The target was a bZIP transcription factor from Ruminococcus sp.

Target sequence: MYDAQSGNVYCDWCHALLGNINGEGNYFALIRTKYCPECRRFARSDSNRAAQRAYRKRKRLEKQQLIIKSELLQEENRLLRERIKELRRNEL

Starting minibinder: SEEEEIMEEYKRHMLANIKLYMQLAKIIIAMAEGKNPEVKARAKEILEELERLFDEAEEATSIEAVLKAGDEKEEDAKQVKQLLKEAAQ

Predicted starting complex, target first:
Amino acid sequence: MYDAQSGNVYCDWCHALLGNINGEGNYFALIRTKYCPECRRFARSDSNRAAQRAYRKRKRLEKQQLIIKSELLQEENRLLRERIKELRRNEL
Amino acid sequence: SEEEEIMEEYKRHMLANIKLYMQLAKIIIAMAEGKNPEVKARAKEILEELERLFDEAEEATSIEAVLKAGDEKEEDAKQVKQLLKEAAQ
Repeated sequence: MYDAQSGNVYCDWCHALLGNINGEGNYFALIRTKYCPECRRFARSDSNRAAQRAYRKRKRLEKQQLIIKSELLQEENRLLRERIKELRRNEL
Repeated sequence: SEEEEIMEEYKRHMLANIKLYMQLAKIIIAMAEGKNPEVKARAKEILEELERLFDEAEEATSIEAVLKAGDEKEEDAKQVKQLLKEAAQ
């Protein structure tokens, strides 16, 4: 996948950085590259679809874990904030 | 003092929370890539704001400064949550 803003080219499946069009190397070979070497091997087999499904599932679960963790910390922070306000009120 | 101990705990948890919202902002940028340039741009702006806020919160030493950083974190968190919904559309 080519990003015109950065000039970066990424693997379509694993999103690994493959190179930059302004860097050293063959520009035409880079912009035509679809997969990193590892994913290119998978692209020649029926298992590629299973690998991509597993990758997407893993990323979705990571996102869900981050959301849950952030909400738990936010609630804990709210309780600590209330505690601070109580202590300041009592110290008049 | 008890106030200082609770402030330090709040600050530690706030810094951890800011880091998680930075990670979510990076995920939103990836979700919006090639699909929604406005959501991507807004997520990058929020990521930059969260980076500034982390430094501000880490350097805060008065209870007033810590509470101010906490209010700013809550506002940034609302924007991250809204952008996450928009990126999923």

Every structure and outcome here was predicted by computation, and none rests on a binding measurement.

The first mutant combined E2N, Y10K and A16P in the binder's first helix, and predicted binding was diminished. Neither it nor the starting design settled into a reliable pose on the target, so contacts could not explain the result. Proline tends to disrupt helices, but the three mutations could not be judged separately. The starting sequence remained the working design.

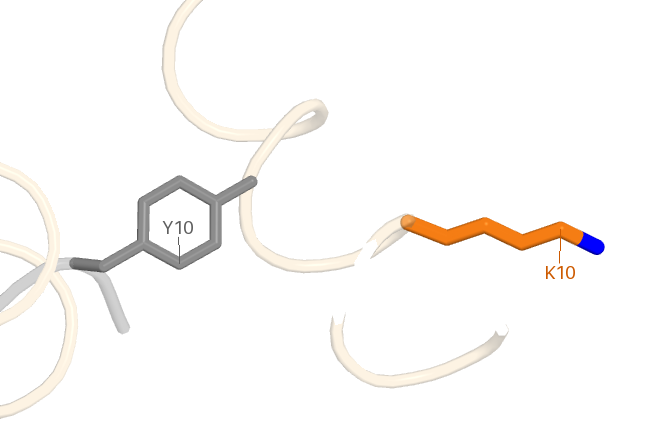
Y10K, with the old binder overlaid on the new pose and no target residue near enough to draw; close-ups show old side chains in gray, new ones in orange and target residues in blue. Only one of the repeated predictions is pictured each time, with dashes for its possible hydrogen bonds; some don't hold up in repeat predictions, and the text doesn't count them.

When I63V was introduced into the binder's third helix, the modelled complex was about as tight as before. Valine is one carbon smaller than isoleucine and similarly hydrophobic. The pose stayed uncertain, and the mutation was left behind.

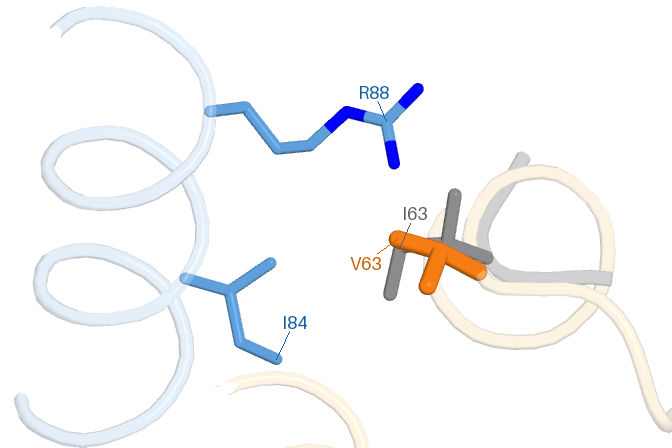
I63V, with target residues I84 and R88.

Y21W, in the first helix, probably made a worse binder, according to the prediction. Tryptophan brought a larger ring system and removed the tyrosine hydroxyl, but without a trustworthy pose there was no telling whether either mattered. The binder kept Y21.

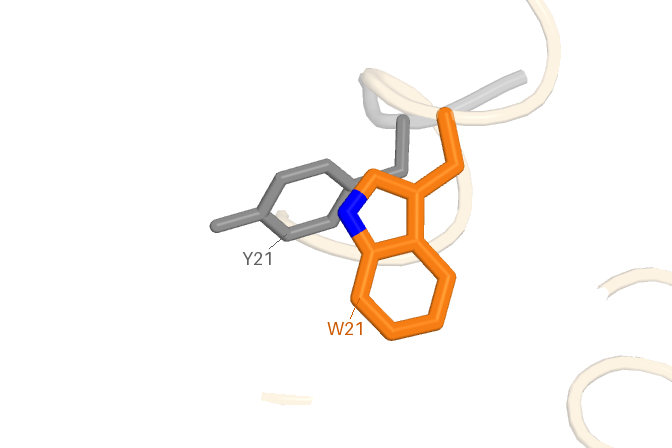
Y21W, with the old binder overlaid on the new pose and no target residue within drawing range.

After K73A, the binder showed a loss in predicted affinity relative to the working design. This mutation cut a long, positively charged side chain on the third helix down to a methyl group. The binding mode was still unresolved, leaving the cause open, and the lysine stayed.

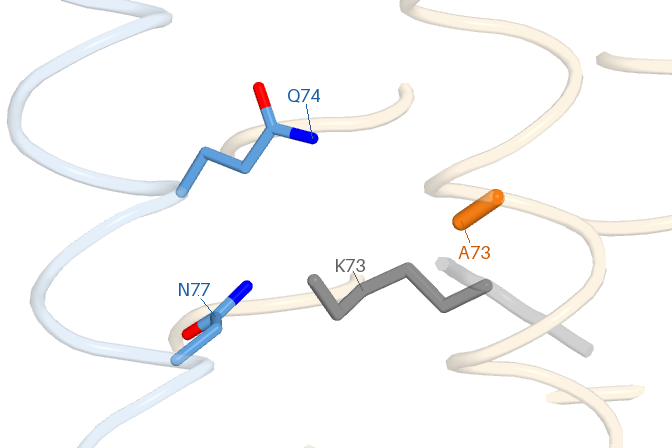
K73A, with target residues Q74 and N77.

E33S seemed to leave predicted affinity where it was. It replaced a negative charge in a binder loop with a small hydroxyl side chain. No dependable pose emerged, and it was not kept.

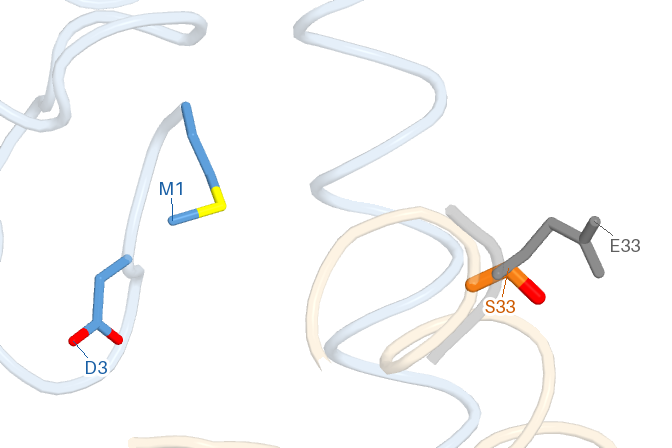
E33S, with target residues M1 and D3.

With E33D in the same loop, the binder was expected to hold the target much as before. Aspartate preserved the charge on a shorter side chain, and the pose remained unclear. Neither removing this charge nor shortening its reach had mattered much, so E33 stayed.

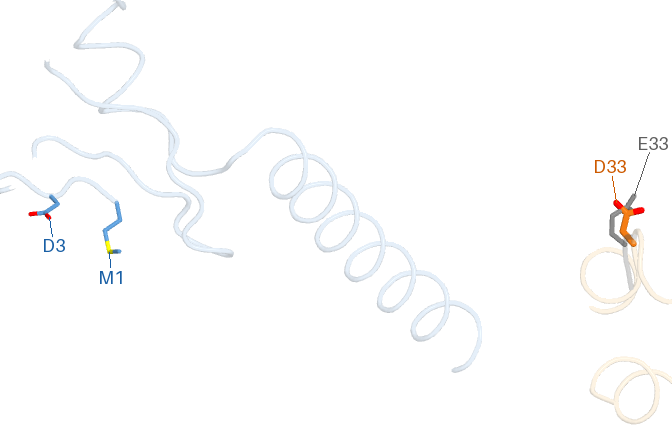
E33D, with target residues M1 and D3.

The next mutant paired M14N and N17W in the first helix with K73N in the third, and computed binding was diminished. It traded a hydrophobic residue for a polar one, added a bulky ring and removed a charge. With no credible pose to inspect, none could be singled out, and all were dropped.

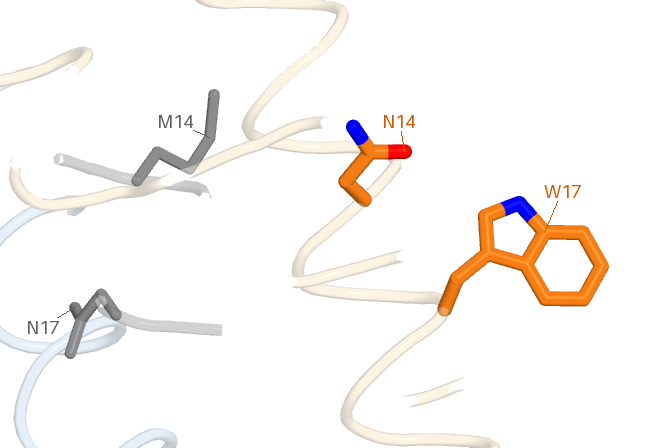
N17W and M14N, with the old binder overlaid on the new pose and no target residue close enough to show.

When H13S was introduced into the first helix, the predicted complex was tighter. The histidine version had no well-defined placement, whereas the serine version took up a pose in which S13 hydrogen-bonded to target residues E76 and N77. A small hydroxyl side chain may have let the helices approach closely where a ring had been in the way. This mutant became the working design.

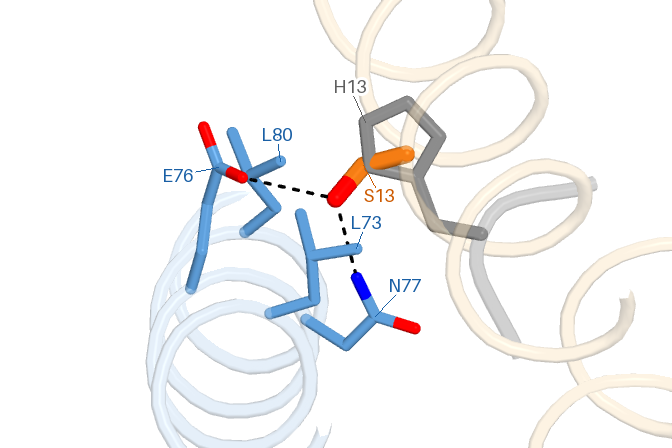
H13S, with target residues L73, E76, N77 and L80.

K44E was probably a neutral change for predicted binding. It reversed a charge on the binder's second helix, but neither lysine nor glutamate made lasting contact with the target, which likely explained the indifference. It was not carried forward.

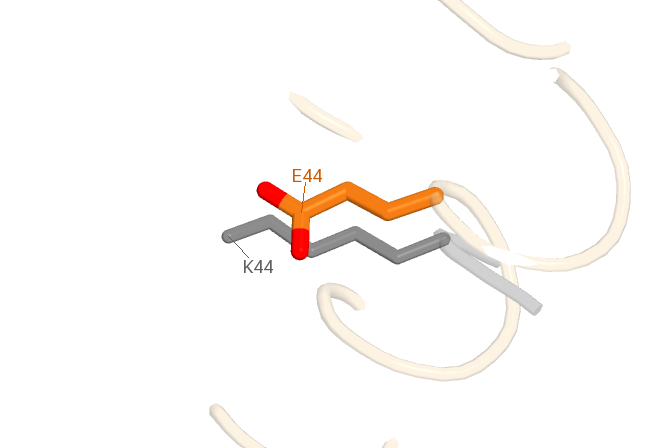
K44E, with no target residue near enough to draw.

After E64D, in the third helix, computed affinity was on a par with the working design. The shorter aspartate retained glutamate's salt bridge to target R88. Elsewhere, binder E3 lost its own bridge to R88 and binder I63 stopped packing against target I84, at no evident net cost. E64 was retained.

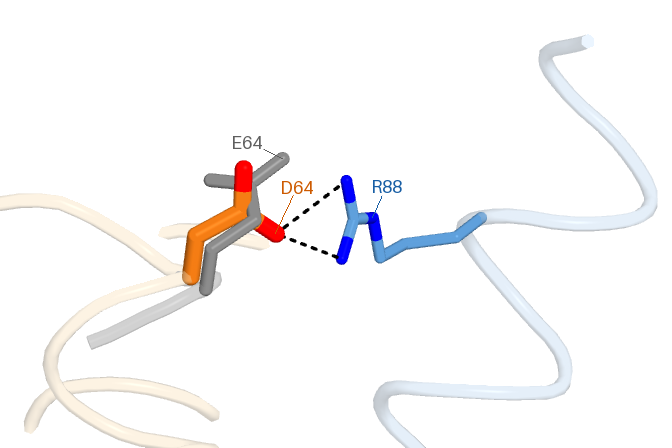
E64D, with target residue R88.

N17T, in the first helix, appeared to leave predicted affinity higher. Asparagine had hydrogen-bonded to the backbone of target S70 and rested against target L73. Threonine instead packed against target Q74 and hydrogen-bonded to N77, a combination its methyl and hydroxyl groups seemed well suited to.

The surrounding contacts shifted too. Binder Y10 gained a hydrogen bond to target R81, and binder K73 replaced binder K81 as a hydrogen-bond partner of target Q74. Binder S13 lost its bond to target E76, and binder L24 came away from target I67. The gain may therefore have reflected a broader resettling of the interface. N17T joined the working design.

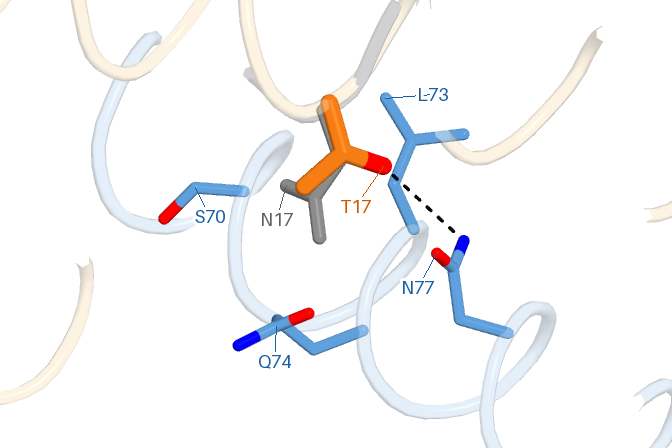
N17T, with target residues S70, L73, Q74 and N77.

Once E3L was in place near the start of the first helix, the binder was predicted to grip the target more tightly. Glutamate had formed a salt bridge with target R88, but also sat near the like charge of target E91. Leucine packed against target I84, L87 and R88, and binder S13 regained its hydrogen bond to target E76. Covering a hydrophobic patch and removing a repulsion apparently outweighed the lost salt bridge. E3L was kept.

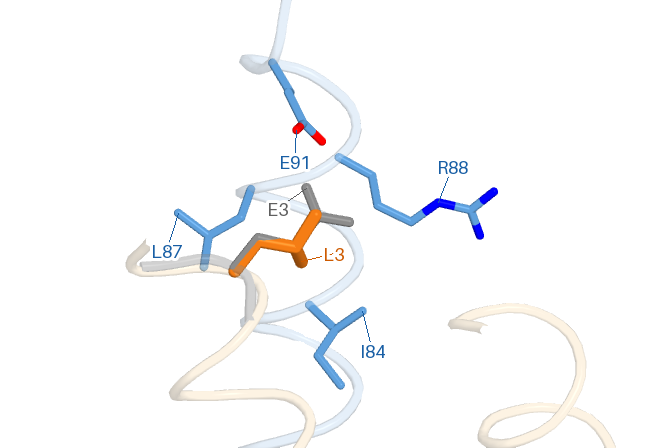
E3L, with target residues I84, L87, R88 and E91.

T17Q came next, and modelled binding was diminished by it. Glutamine still touched target Q74, but gave up threonine's hydrogen bond to N77 and reached for L73 and the S70 backbone, much as asparagine had. Binder S13 also lost its bond to target N77, and binder Y21 its packing against Q74. A new bond from binder K73 to target N77 and relief of the repulsion between binder E9 and target E76 evidently did not compensate. Both amides had now fared worse than threonine, suggesting that its compact, branched shape fitted better. T17 stayed.

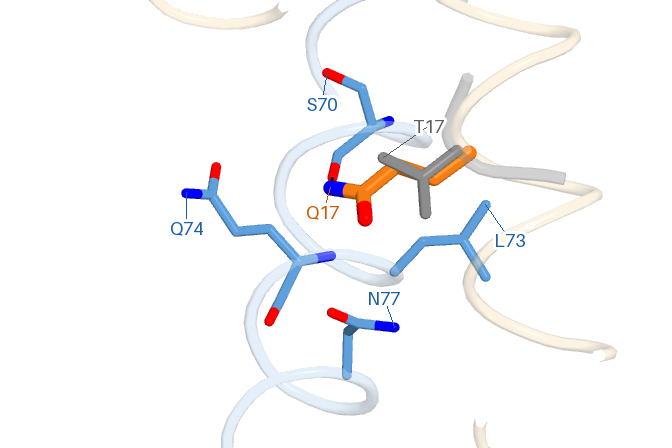
T17Q, with target residues S70, L73, Q74 and N77.

When A88E was introduced at the end of the third helix, the predicted complex was essentially no different in strength. Alanine had made no consistent contact, while glutamate formed a salt bridge with target K63. Such bridges at the edge of an interface often add little, perhaps because water already satisfies both charges. The working design was unchanged.

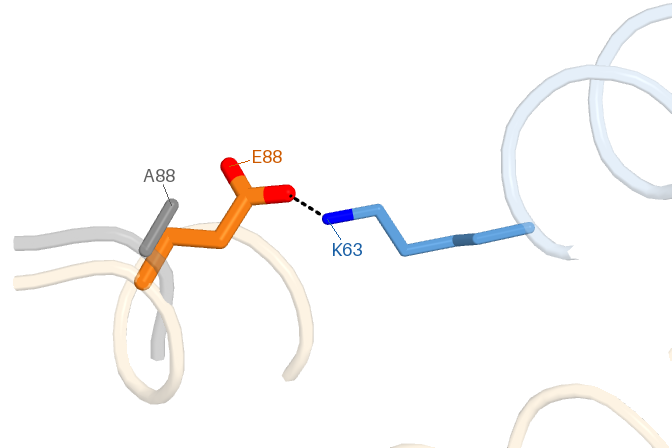
A88E, with target residue K63.

A mutant combining L20I, K78R and A88E was probably a better binder, by the prediction. In the first helix, L20 had packed against target K69, S70 and L73. Isoleucine kept K69 and S70 but reached L66 instead of L73, which was now met by binder A16. In the third helix, position 78 had no persistent target contact as lysine or arginine, and E88 again bridged to target K63.

Since A88E alone had been neutral, the repacking around I20 was a plausible source of the gain. L20I was never tested by itself, however, so the credit belonged to the combination, and all three mutations were carried forward.

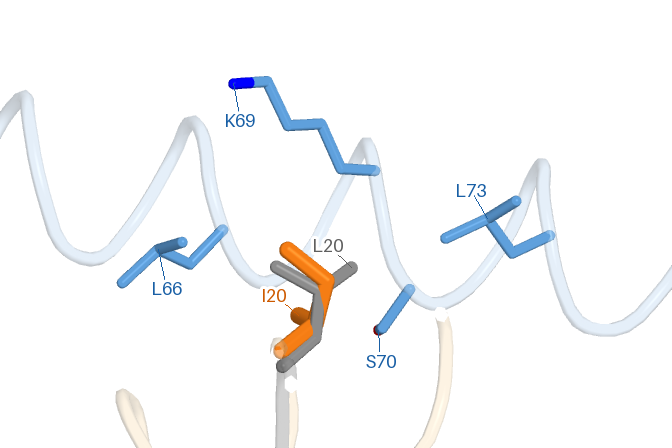
L20I, with target residues L66, K69, S70 and L73.

After L67F, in the third helix, predicted affinity stayed level with the working design. Phenylalanine preserved leucine's packing and backbone hydrogen bond with target R81, and extended to target I84 and K85. Binder M7 also picked up target I84, while binder L3 lost touch with target R88. The extra contact brought no clear benefit, and L67 remained.

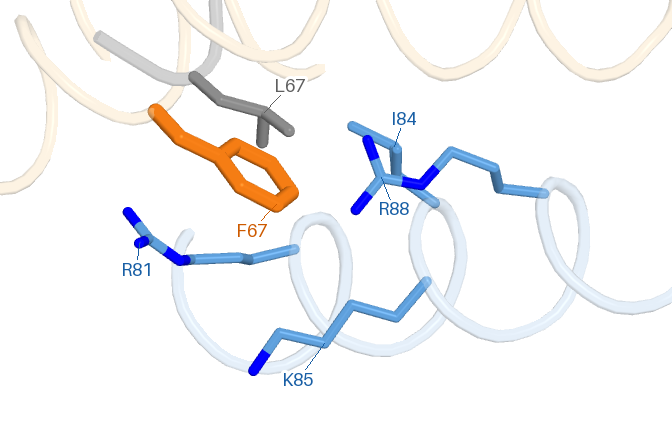
L67F, with target residues R81, I84, K85 and R88.

The best design overall carried E3L, H13S, N17T, L20I, K78R and A88E. It was predicted to bind far better than the starting design, and with a confidently modelled interface.

Final sequence: SELEEIMEEYKRSMLATIKIYMQLAKIIIAMAEGKNPEVKARAKEILEELERLFDEAEEATSIEAVLKAGDEKEEDARQVKQLLKEAEQ

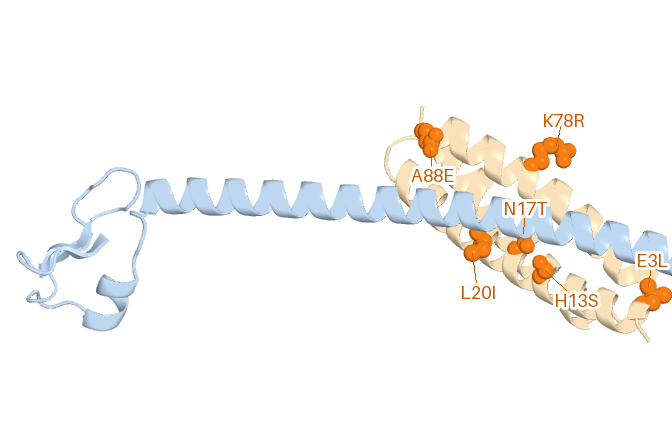
The whole final complex, with the target in pale blue, the binder in pale orange and side chains that differ from the start as orange spheres.

The predictions favored a binder that laid its first helix along the target's helical stretch from K63 to E91, supported by its third helix. They favored hydrophobic side chains toward both ends: binder L3 and I6 against target I84 and L87, and binder I20 and L24 against target L66. The middle called for small hydroxyl side chains, with binder S13 and T17 hydrogen-bonding to target N77, and S13 also to E76. Binder Y10 and Y21 flanked them, packing against target R81 and Q74 respectively.

On the third helix, binder K73 hydrogen-bonded to target Q74, while binder E64, D71 and E88 paired with target R88, R81 and K63. Yet an added salt bridge or a larger hydrophobic side chain on that helix did not by itself improve predicted binding. The choices to avoid, on these predictions, were glutamate at binder position 3 near target E91, histidine at 13 and either amide at 17. Tryptophan at 21 and alanine at 73 were also disfavored, though both were tested only before a reliable pose had appeared.